How can a nanobody satisfy a site that mixes oily surfaces with charges and exposed backbone? This site on 5-formyltetrahydrofolate cyclo-ligase from Sutterellaceae has all three, so a binder must cover nonpolar side chains while offering partners to the polar groups it shields from water.

Target sequence: MDKKLLRKELLAVRQEIAATRPEAAKELARNIVGWLEANPQFSSVGLYYPIQSEPDLMEALGAWQSEKPGRMLALPVVMKGKMGYYQWTPGVEMVESGFHIMVPKEKIPVVPQVLLAPCIGFSDIGCRLGYGAGWFDRTLPTIKPAPVTVAVSYEACNATGRLEAEPHDILLQWIATERDVRPAAKL

Starting nanobody: QVKLQQSGGGLVQPGGSLRLSCAASESLDVPYYMGWYRQAPGNQRELVATISSDGSTKYADSVKGRFTISRDNAKNTVYLQMNNLEPGDTAVYYCNLQKLLDFPYYEEYWGQGTQVTVSS

Backbone model:
């Protein structure tokens, strides 16, 4: 399978959804918050600053964080070639980190229990089609204890049967779309 | 790895027009931003205009309404149409590409620069 061609195709699908169905990102965010409410053992969540057509989760997760003490959110920041997660709270001062990504000015480290990973595409077994450079392969092994991983995408970007896991790929444990949040299939 | 080849620029009278172009050496299958920064002598490099892979544009306030950024995806090329040029637009204009590797990792590339001079 040519991953470059698949990535271009699914990027176009994601872009069309963002342009024509803006409520889809809100539905996705609501599903993620509902899942977090059903799993109260999770109190620290690594999310992402959305770029371009990525689903924007920040408002909804910000509200989730603000509703109970002890809830924490974090954004990924690359410092000295290494990625870490640093606390984000709605309204804190933000600075640009490059690629139009905004990050907290004050760098307070957080160890997330849940990682929300934006995906151009995914498969039912949790294979992630990302932007090509293996973000999880580089960073995920460094996070201790190991977080629960969630693929974040739109259902139309499901590429099961077209996206194959390679031996070095890390499969994500959950799939979150505007339809539901579900565990990745085994097998 | 990506090379940016700039063209255009030159000397123009106030009120005139120029068109800059910047071609990337390879097709891009990931999110990116391409655009233009400029640097006048003694000043810091400043944003002029950017266009994203999804078509969104951003302009510095000083050029809004006068400059237009556009792209040709088949040629991996962006263009800056510069109208109603003023002496304050005199600078070296640098093409910039920010190409996503995997979030939040990205690579940044710069073109060689081209001089724009608005006389008077």
């Amino acid at each position: 399978m040519d991953k470059k061609l698949l990535r271009k195709e699914l990027l176009a699908v994601r872009q069309e959804i963002a342009a024509t169905r803006p409520e889809a990102a809100k539905e996705l965010a609501r599903n993620i918050v509902g899942w977090l409410e059903a799993n109260p053992q999770f109190s620290s969540v690594g999310l992402y600053y959305p770029i371009q057509s990525e689903p924007d989760l920040m408002e909804a997760l910000g509200a989730w964080q603000s509703e109970k003490p002890g809830r924490m959110l974090a954004l990924p920041v690359v410092m000295k070639g290494k990625m870490g997660y640093y606390q984000w709270t709605p309204g804190v001062e933000m600075v640009e980190s490059g690629f139009h990504i905004m990050v907290p000015k004050e760098k307070i480290p957080v160890v997330p229990q849940v990682l929300l990973a934006p995906c151009i595409g995914f498969s039912d077994i949790g294979c992630r089609l990302g932007y090509g450079a293996g973000w999880f392969d580089r960073t995920l092994p460094t996070i201790k204890p190991a977080p629960v991983t969630v693929a974040v995408s739109y259902e139309a970007c499901n590429a099961t049967g077209r996206l194959e896991a390679e031996p070095h790929d890390i499969l994500l444990q959950w799939i979150a779309t505007e339809r539901d949040v579900r565990p990745a299939a085994k097998l | 790895q990506v090379k940016l080849q700039q063209s255009g620029g030159g000397l123009v009278q106030p009120g005139g027009s120029l068109r800059l172009s910047c071609a990337a050496s390879e097709s891009l299958d990931v999110p990116y931003y391409m655009g233009w920064y400029r640097q006048a002598p003694g000043n810091q490099r400043e944003l002029v205009a950017t266009i994203s892979s999804d078509g969104s544009t951003k302009y510095a306030d000083s050029v809004k309404g006068r400059f237009t950024i556009s792209r040709d995806n088949a040629k991996n090329t962006v263009y800056l149409q510069m109208n109603n040029l003023e002496p304050g637009d005199t600078a070296v204009y640098y093409c910039n590409l920010q190409k996503l590797l995997d979030f939040p990792y990205y690579e940044e590339y710069w073109g060689q620069g081209t001089q724009v001079t608005v006389s008077s």

Every structure and outcome here comes from computational prediction, not measurement. Numbering runs sequentially along each chain rather than by an antibody scheme. Mutations are always in the binder, each trial starting from the incumbent, the best design so far.

## Trial 1: positions 31, 99 and 102

Problem: What does p.Pro31Tyr/p.Lys99Val/p.Asp102Ile do to target engagement?

Solution: Predicted engagement is far weaker, with no reliable pose. In the incumbent, Pro31 rests against target Leu11, Phe99 and Tyr131, while binder Lys99 hardly participates. Binder Asp102 forms a salt bridge with target Arg128 and hydrogen-bonds to the target's Trp135 backbone. No single mutation can be blamed.

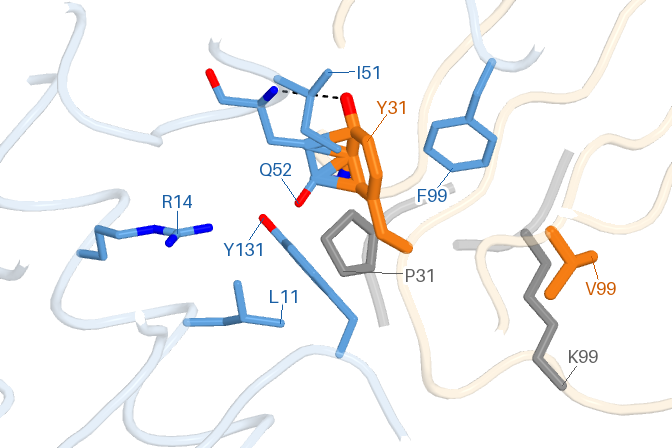
p.Pro31Tyr/p.Lys99Val, with old side chains gray, new ones orange, and target residues including Leu11, Phe99 and Tyr131 blue. In every panel, a dashed line is a polar contact in that particular model; the text counts only contacts that most of the models share.

## Trial 2: positions 99, 102 and 105

Problem: Where does p.Lys99Pro/p.Asp102Thr/p.Tyr105Phe land relative to the incumbent?

Solution: Far below it in the prediction, with no dependable placement. The binder gives up the charge facing target Arg128 and the tyrosine hydroxyl that probably bonds to target Met83's backbone. Proline may also distort the binder's CDR3 loop.

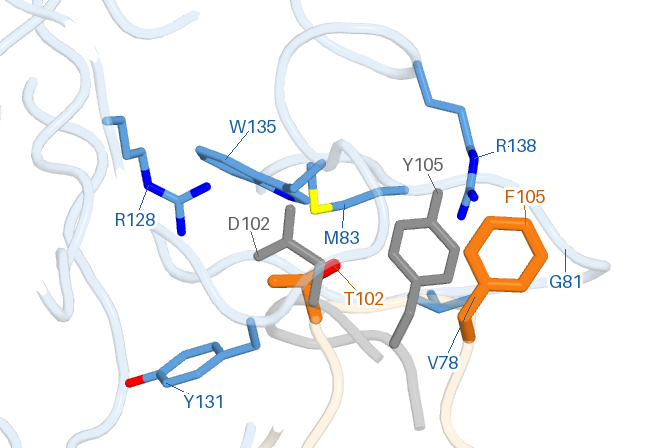
p.Asp102Thr/p.Tyr105Phe laid onto the earlier pose, near target Met83, Arg128 and Trp135.

## Trial 3: positions 33, 101 and 102

Problem: Does p.Tyr33Ile/p.Leu101Met/p.Asp102Tyr strengthen binding?

Solution: No, predicted binding is much weaker, and the pose is again uncertain. The incumbent's Tyr33 contacts target Gln52, Phe99 and His100, and its Leu101 bonds backbone to backbone with target Gly132 and Ala133. Every trial so far replaces binder Asp102, but never alone.

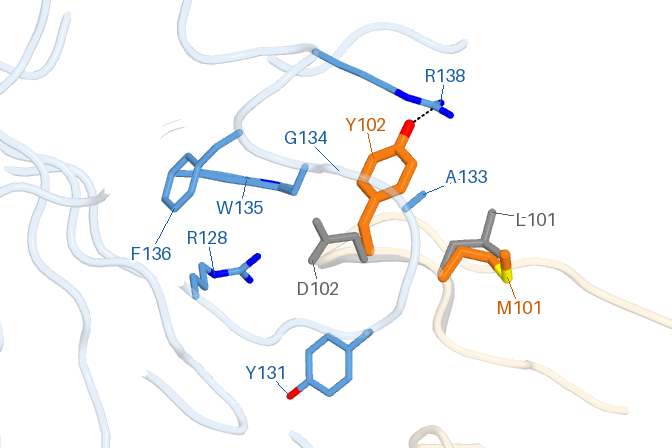
p.Leu101Met/p.Asp102Tyr beside target Arg128, Ala133 and Trp135.

## Trial 4: position 103

Problem: If p.Phe103His were made, would the binder lose grip?

Solution: No, its grip is predicted to tighten, and it becomes the incumbent. Phenylalanine lies against target Tyr48, Pro76 and Pro118. Histidine keeps target Tyr48, meets Tyr49 and Ile101, and hydrogen-bonds to the Tyr49 backbone. This pocket appears to suit a smaller ring with polar atoms.

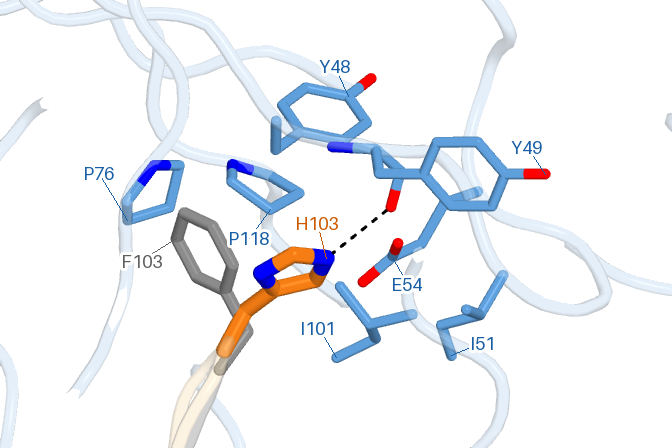
p.Phe103His among target Tyr48, Tyr49, Pro76, Ile101 and Pro118.

## Trial 5: positions 29, 54 and 106

Problem: How does engagement respond to p.Asp29Pro/p.Asp54Ser/p.Tyr106Arg?

Solution: It is predicted to fall sharply, and no trustworthy pose emerges. Proline cannot reproduce binder Asp29's salt bridge to target Arg7, and arginine puts a charge where a ring covers target Gly98 and Phe99. Either might hurt; binder Asp54 only grazes target Gln15 and Gln52.

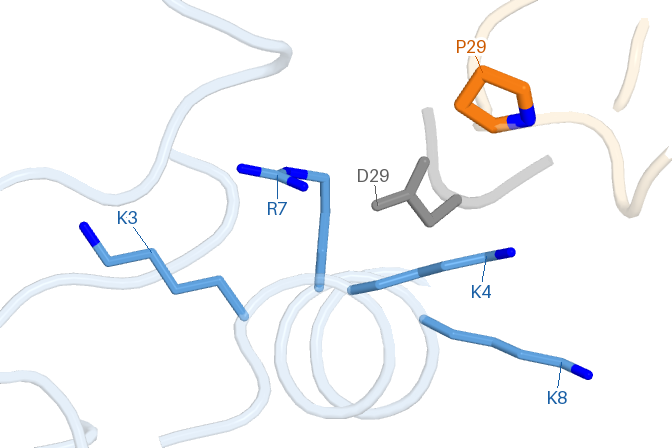
p.Asp29Pro beside target Lys3, Lys4, Arg7 and Lys8.

## Trial 6: position 105

Problem: Where does p.Tyr105Val rank against the incumbent?

Solution: It is predicted to be on par and is not kept. Valine retains contact with target Trp135 but gives up target Val78 and Met83, including the backbone hydrogen bond. Tyrosine's reach and hydroxyl therefore seem dispensable.

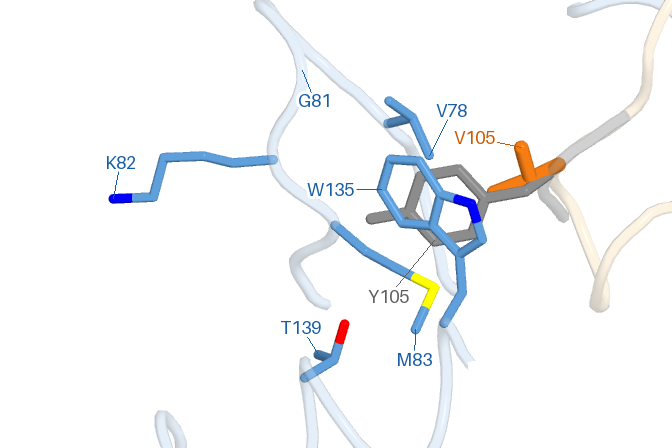
p.Tyr105Val near target Val78, Met83 and Trp135.

## Trial 7: position 52

Problem: Does p.Ser52Glu make binding stronger?

Solution: No, predicted binding stays about the same, so serine remains. Serine brushes target Gln52, while the longer glutamate packs against it; elsewhere, binder Pro31 loses target Ile51. The extra reach brings no evident net benefit.

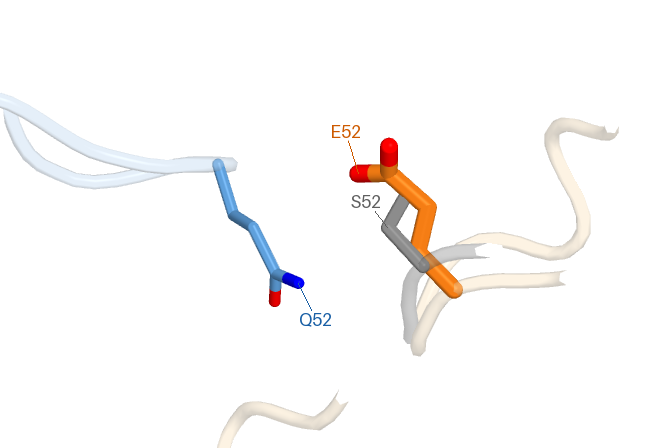
p.Ser52Glu beside target Gln52.

## Trial 8: position 100

Problem: Would p.Leu100Tyr loosen the binder's grip?

Solution: No, the modelled grip is similar, and the incumbent stays. Tyrosine keeps leucine's contacts with target Phe99 and Tyr131 and adds target Ile51 and Ile101. However, binder Asp102 and His103 lose their hydrogen bonds to target backbone, which may offset the added packing.

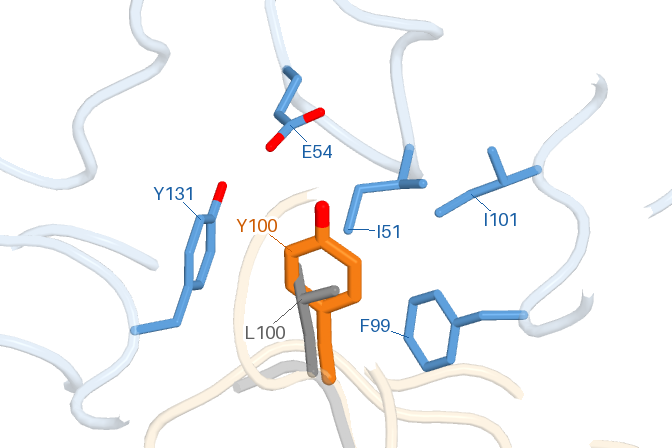
p.Leu100Tyr among target Ile51, Phe99, Ile101 and Tyr131.

## Trial 9: position 52

Problem: What consequence does p.Ser52Thr have for engagement?

Solution: Essentially none is predicted, and it is set aside. Threonine, small and hydroxyl-bearing like serine, likewise only skims target Gln52. Binder Asp29 gains a salt bridge to target Lys4, without apparent advantage.

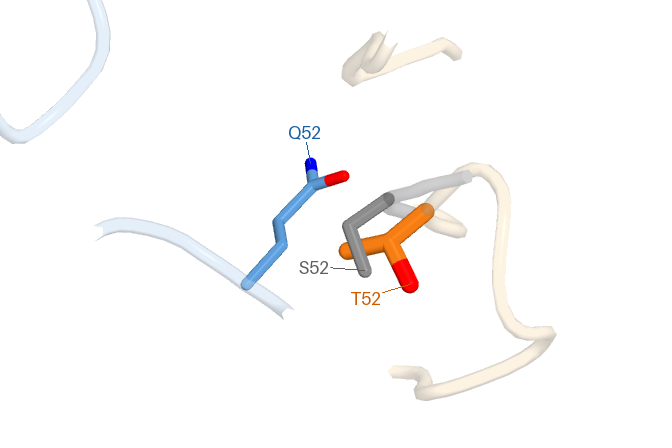
p.Ser52Thr next to target Gln52.

## Trial 10: position 101

Problem: How does p.Leu101Asn compare with the incumbent?

Solution: The prediction puts them level, so leucine stays. Leucine touches target Ala133 and Trp135, whereas polar asparagine keeps only the former. A large hydrophobic side chain seems unnecessary here.

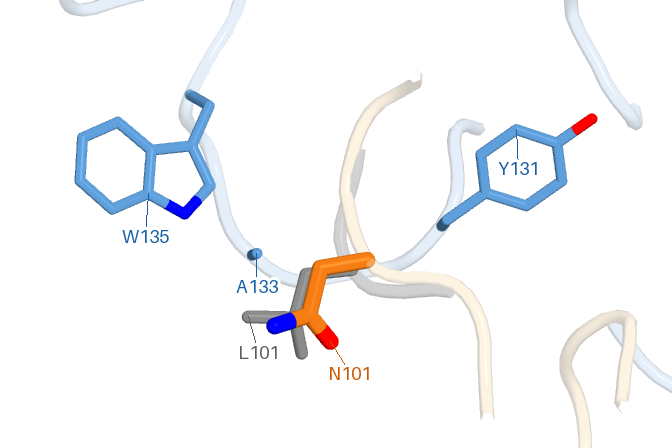
p.Leu101Asn near target Tyr131, Ala133 and Trp135.

## Trial 11: position 52

Problem: Is binding stronger with p.Ser52Tyr?

Solution: No, it is predicted to weaken. Tyrosine, like serine, scarcely meets target Gln52, so the contacts do not explain the loss. Since glutamate and threonine are tolerated, a bulky, rigid ring may be the difficulty.

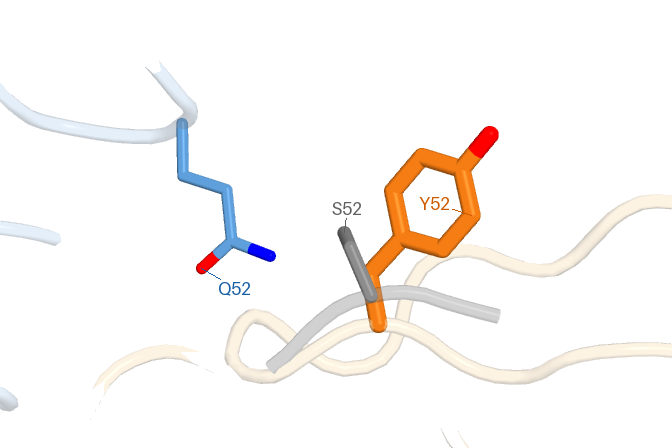
p.Ser52Tyr alongside target Gln52.

## Trial 12: positions 32, 104 and 105

Problem: Would a binder carrying p.Tyr32Val/p.Pro104Val/p.Tyr105Leu lose grip?

Solution: Yes, its grip is expected to loosen. Binder Val32 preserves the backbone hydrogen bond to target Gln52, and binder Val104 keeps proline's contacts with target Pro76, Val78 and Met83. Binder Leu105 loses target Met83, but trial 6 tolerates that. Losing proline's rigidity is plausible as a cause, though not isolated.

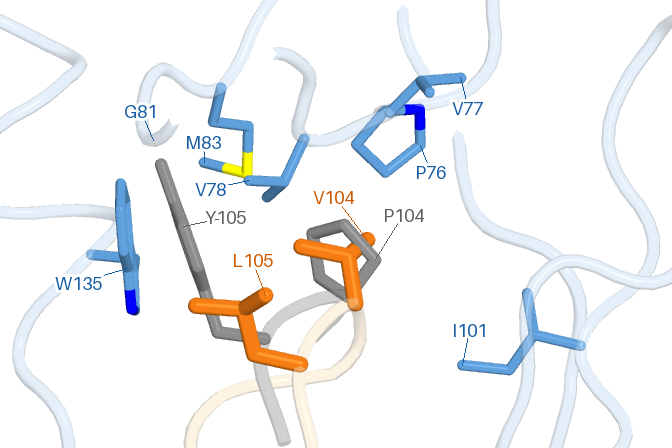
p.Pro104Val/p.Tyr105Leu near target Pro76, Val78, Met83 and Trp135.

## Trial 13: positions 27, 101 and 104

Problem: What happens to engagement with p.Ser27Thr/p.Leu101Val/p.Pro104Lys?

Solution: Computed engagement weakens. Binder Thr27 touches target Lys8 but lacks serine's hydrogen bonds to target Lys4 and Lys8, and binder Val101 hardly reaches target Ala133. Binder Lys104 finds no stable contact, perhaps because charge suits proline's nonpolar patch poorly. Any of these may contribute.

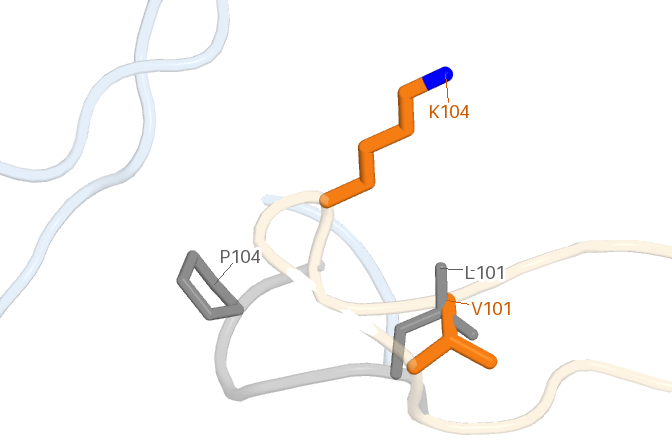
p.Leu101Val/p.Pro104Lys, with the old binder laid onto the new pose and no target residue close enough to draw.

## Trial 14: positions 101, 105 and 106

Problem: Where does p.Leu101Ala/p.Tyr105Val/p.Tyr106Met stand against the incumbent?

Solution: Above it in the prediction, so all three mutations are carried forward. Binder Ala101 exchanges leucine's packing for a backbone hydrogen bond with target Ala133. Binder Val105 keeps target Val78 and Trp135 while releasing Met83, and binder Met106 keeps target Phe99 while trading Gly98 for Ile101.

Elsewhere, binder Gln98 gains a hydrogen bond to target His100, while binder Pro31 and Tyr33 leave target Phe99. Slimmer side chains may let CDR3 settle better. Because p.Tyr105Val alone is neutral, the gain presumably needs at least one companion mutation.

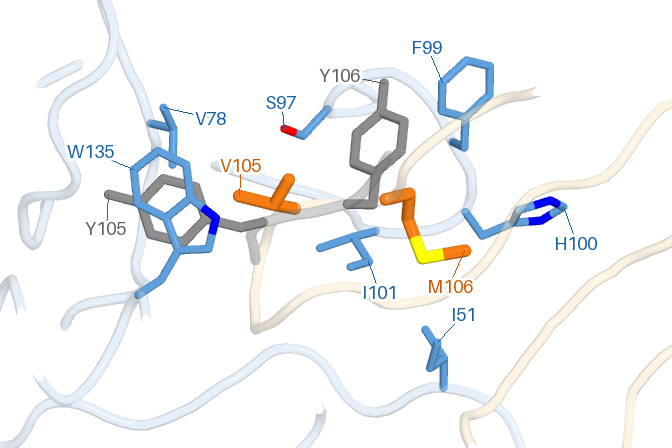
p.Tyr105Val/p.Tyr106Met among target Val78, Phe99, Ile101 and Trp135.

## Trial 15: position 102

Problem: Does p.Asp102Ser strengthen binding?

Solution: No, modelled binding is about unchanged, and aspartate stays. Serine still touches target Trp135 but loses the salt bridge to target Arg128 and the hydrogen bond to target Phe136's backbone. A new hydrogen bond from binder Asn76 to target Lys8 may compensate. The charge looks dispensable in this background, which cautions against blaming trials 1 to 3 on its loss alone.

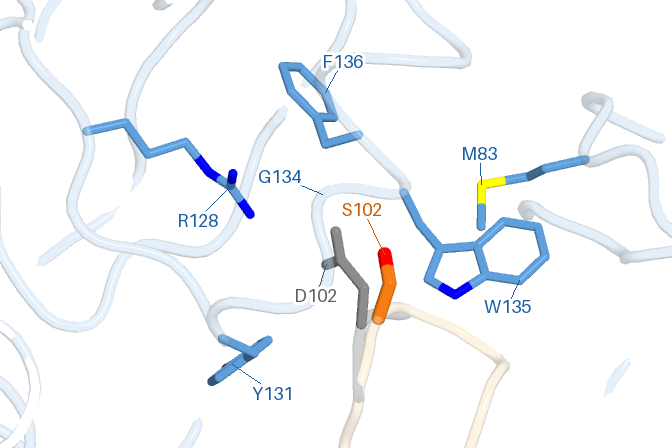
p.Asp102Ser beside target Arg128, Trp135 and Phe136.

## What this target wants

The best design carries p.Leu101Ala/p.Phe103His/p.Tyr105Val/p.Tyr106Met. It ranks far above the start, and its interface is predicted with moderate confidence.

Final sequence: QVKLQQSGGGLVQPGGSLRLSCAASESLDVPYYMGWYRQAPGNQRELVATISSDGSTKYADSVKGRFTISRDNAKNTVYLQMNNLEPGDTAVYYCNLQKLADHPVMEEYWGQGTQVTVSS

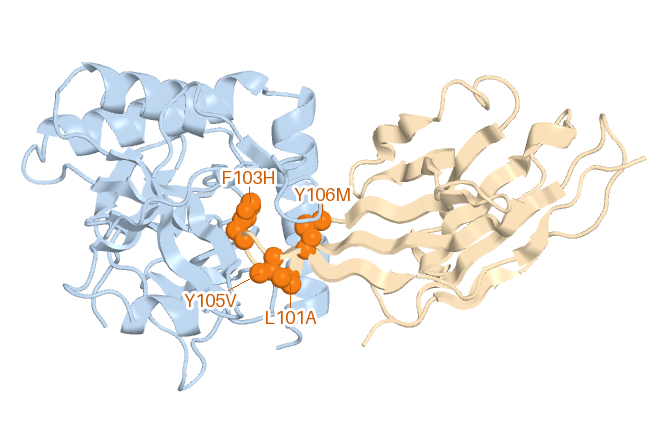
The final complex, with the target pale blue, the binder pale orange and side chains that differ from the start as orange spheres.

CDR3 carries much of the interface. The predictions favor histidine at binder position 103, where it finally packs against target Tyr48 and hydrogen-bonds to target Glu54. They favor keeping binder Pro104 on the nonpolar patch around target Val78, and they favor binder Ala101, Val105 and Met106 as a set. Binder Leu100 covers target Ile51 and Tyr131, while position 102 accepts aspartate or serine, both small and polar.

Outside CDR3, the favored design keeps Glu26, Ser27 and Asp29 against the target's basic helix, and Ser53 and the Tyr32 backbone bonded to target Gln52. The predictions disfavor tyrosine at binder position 52. Less certainly, since these mutations come only in combinations, they discourage replacing binder Asp29 or Pro104, or placing isoleucine, threonine or tyrosine at 102.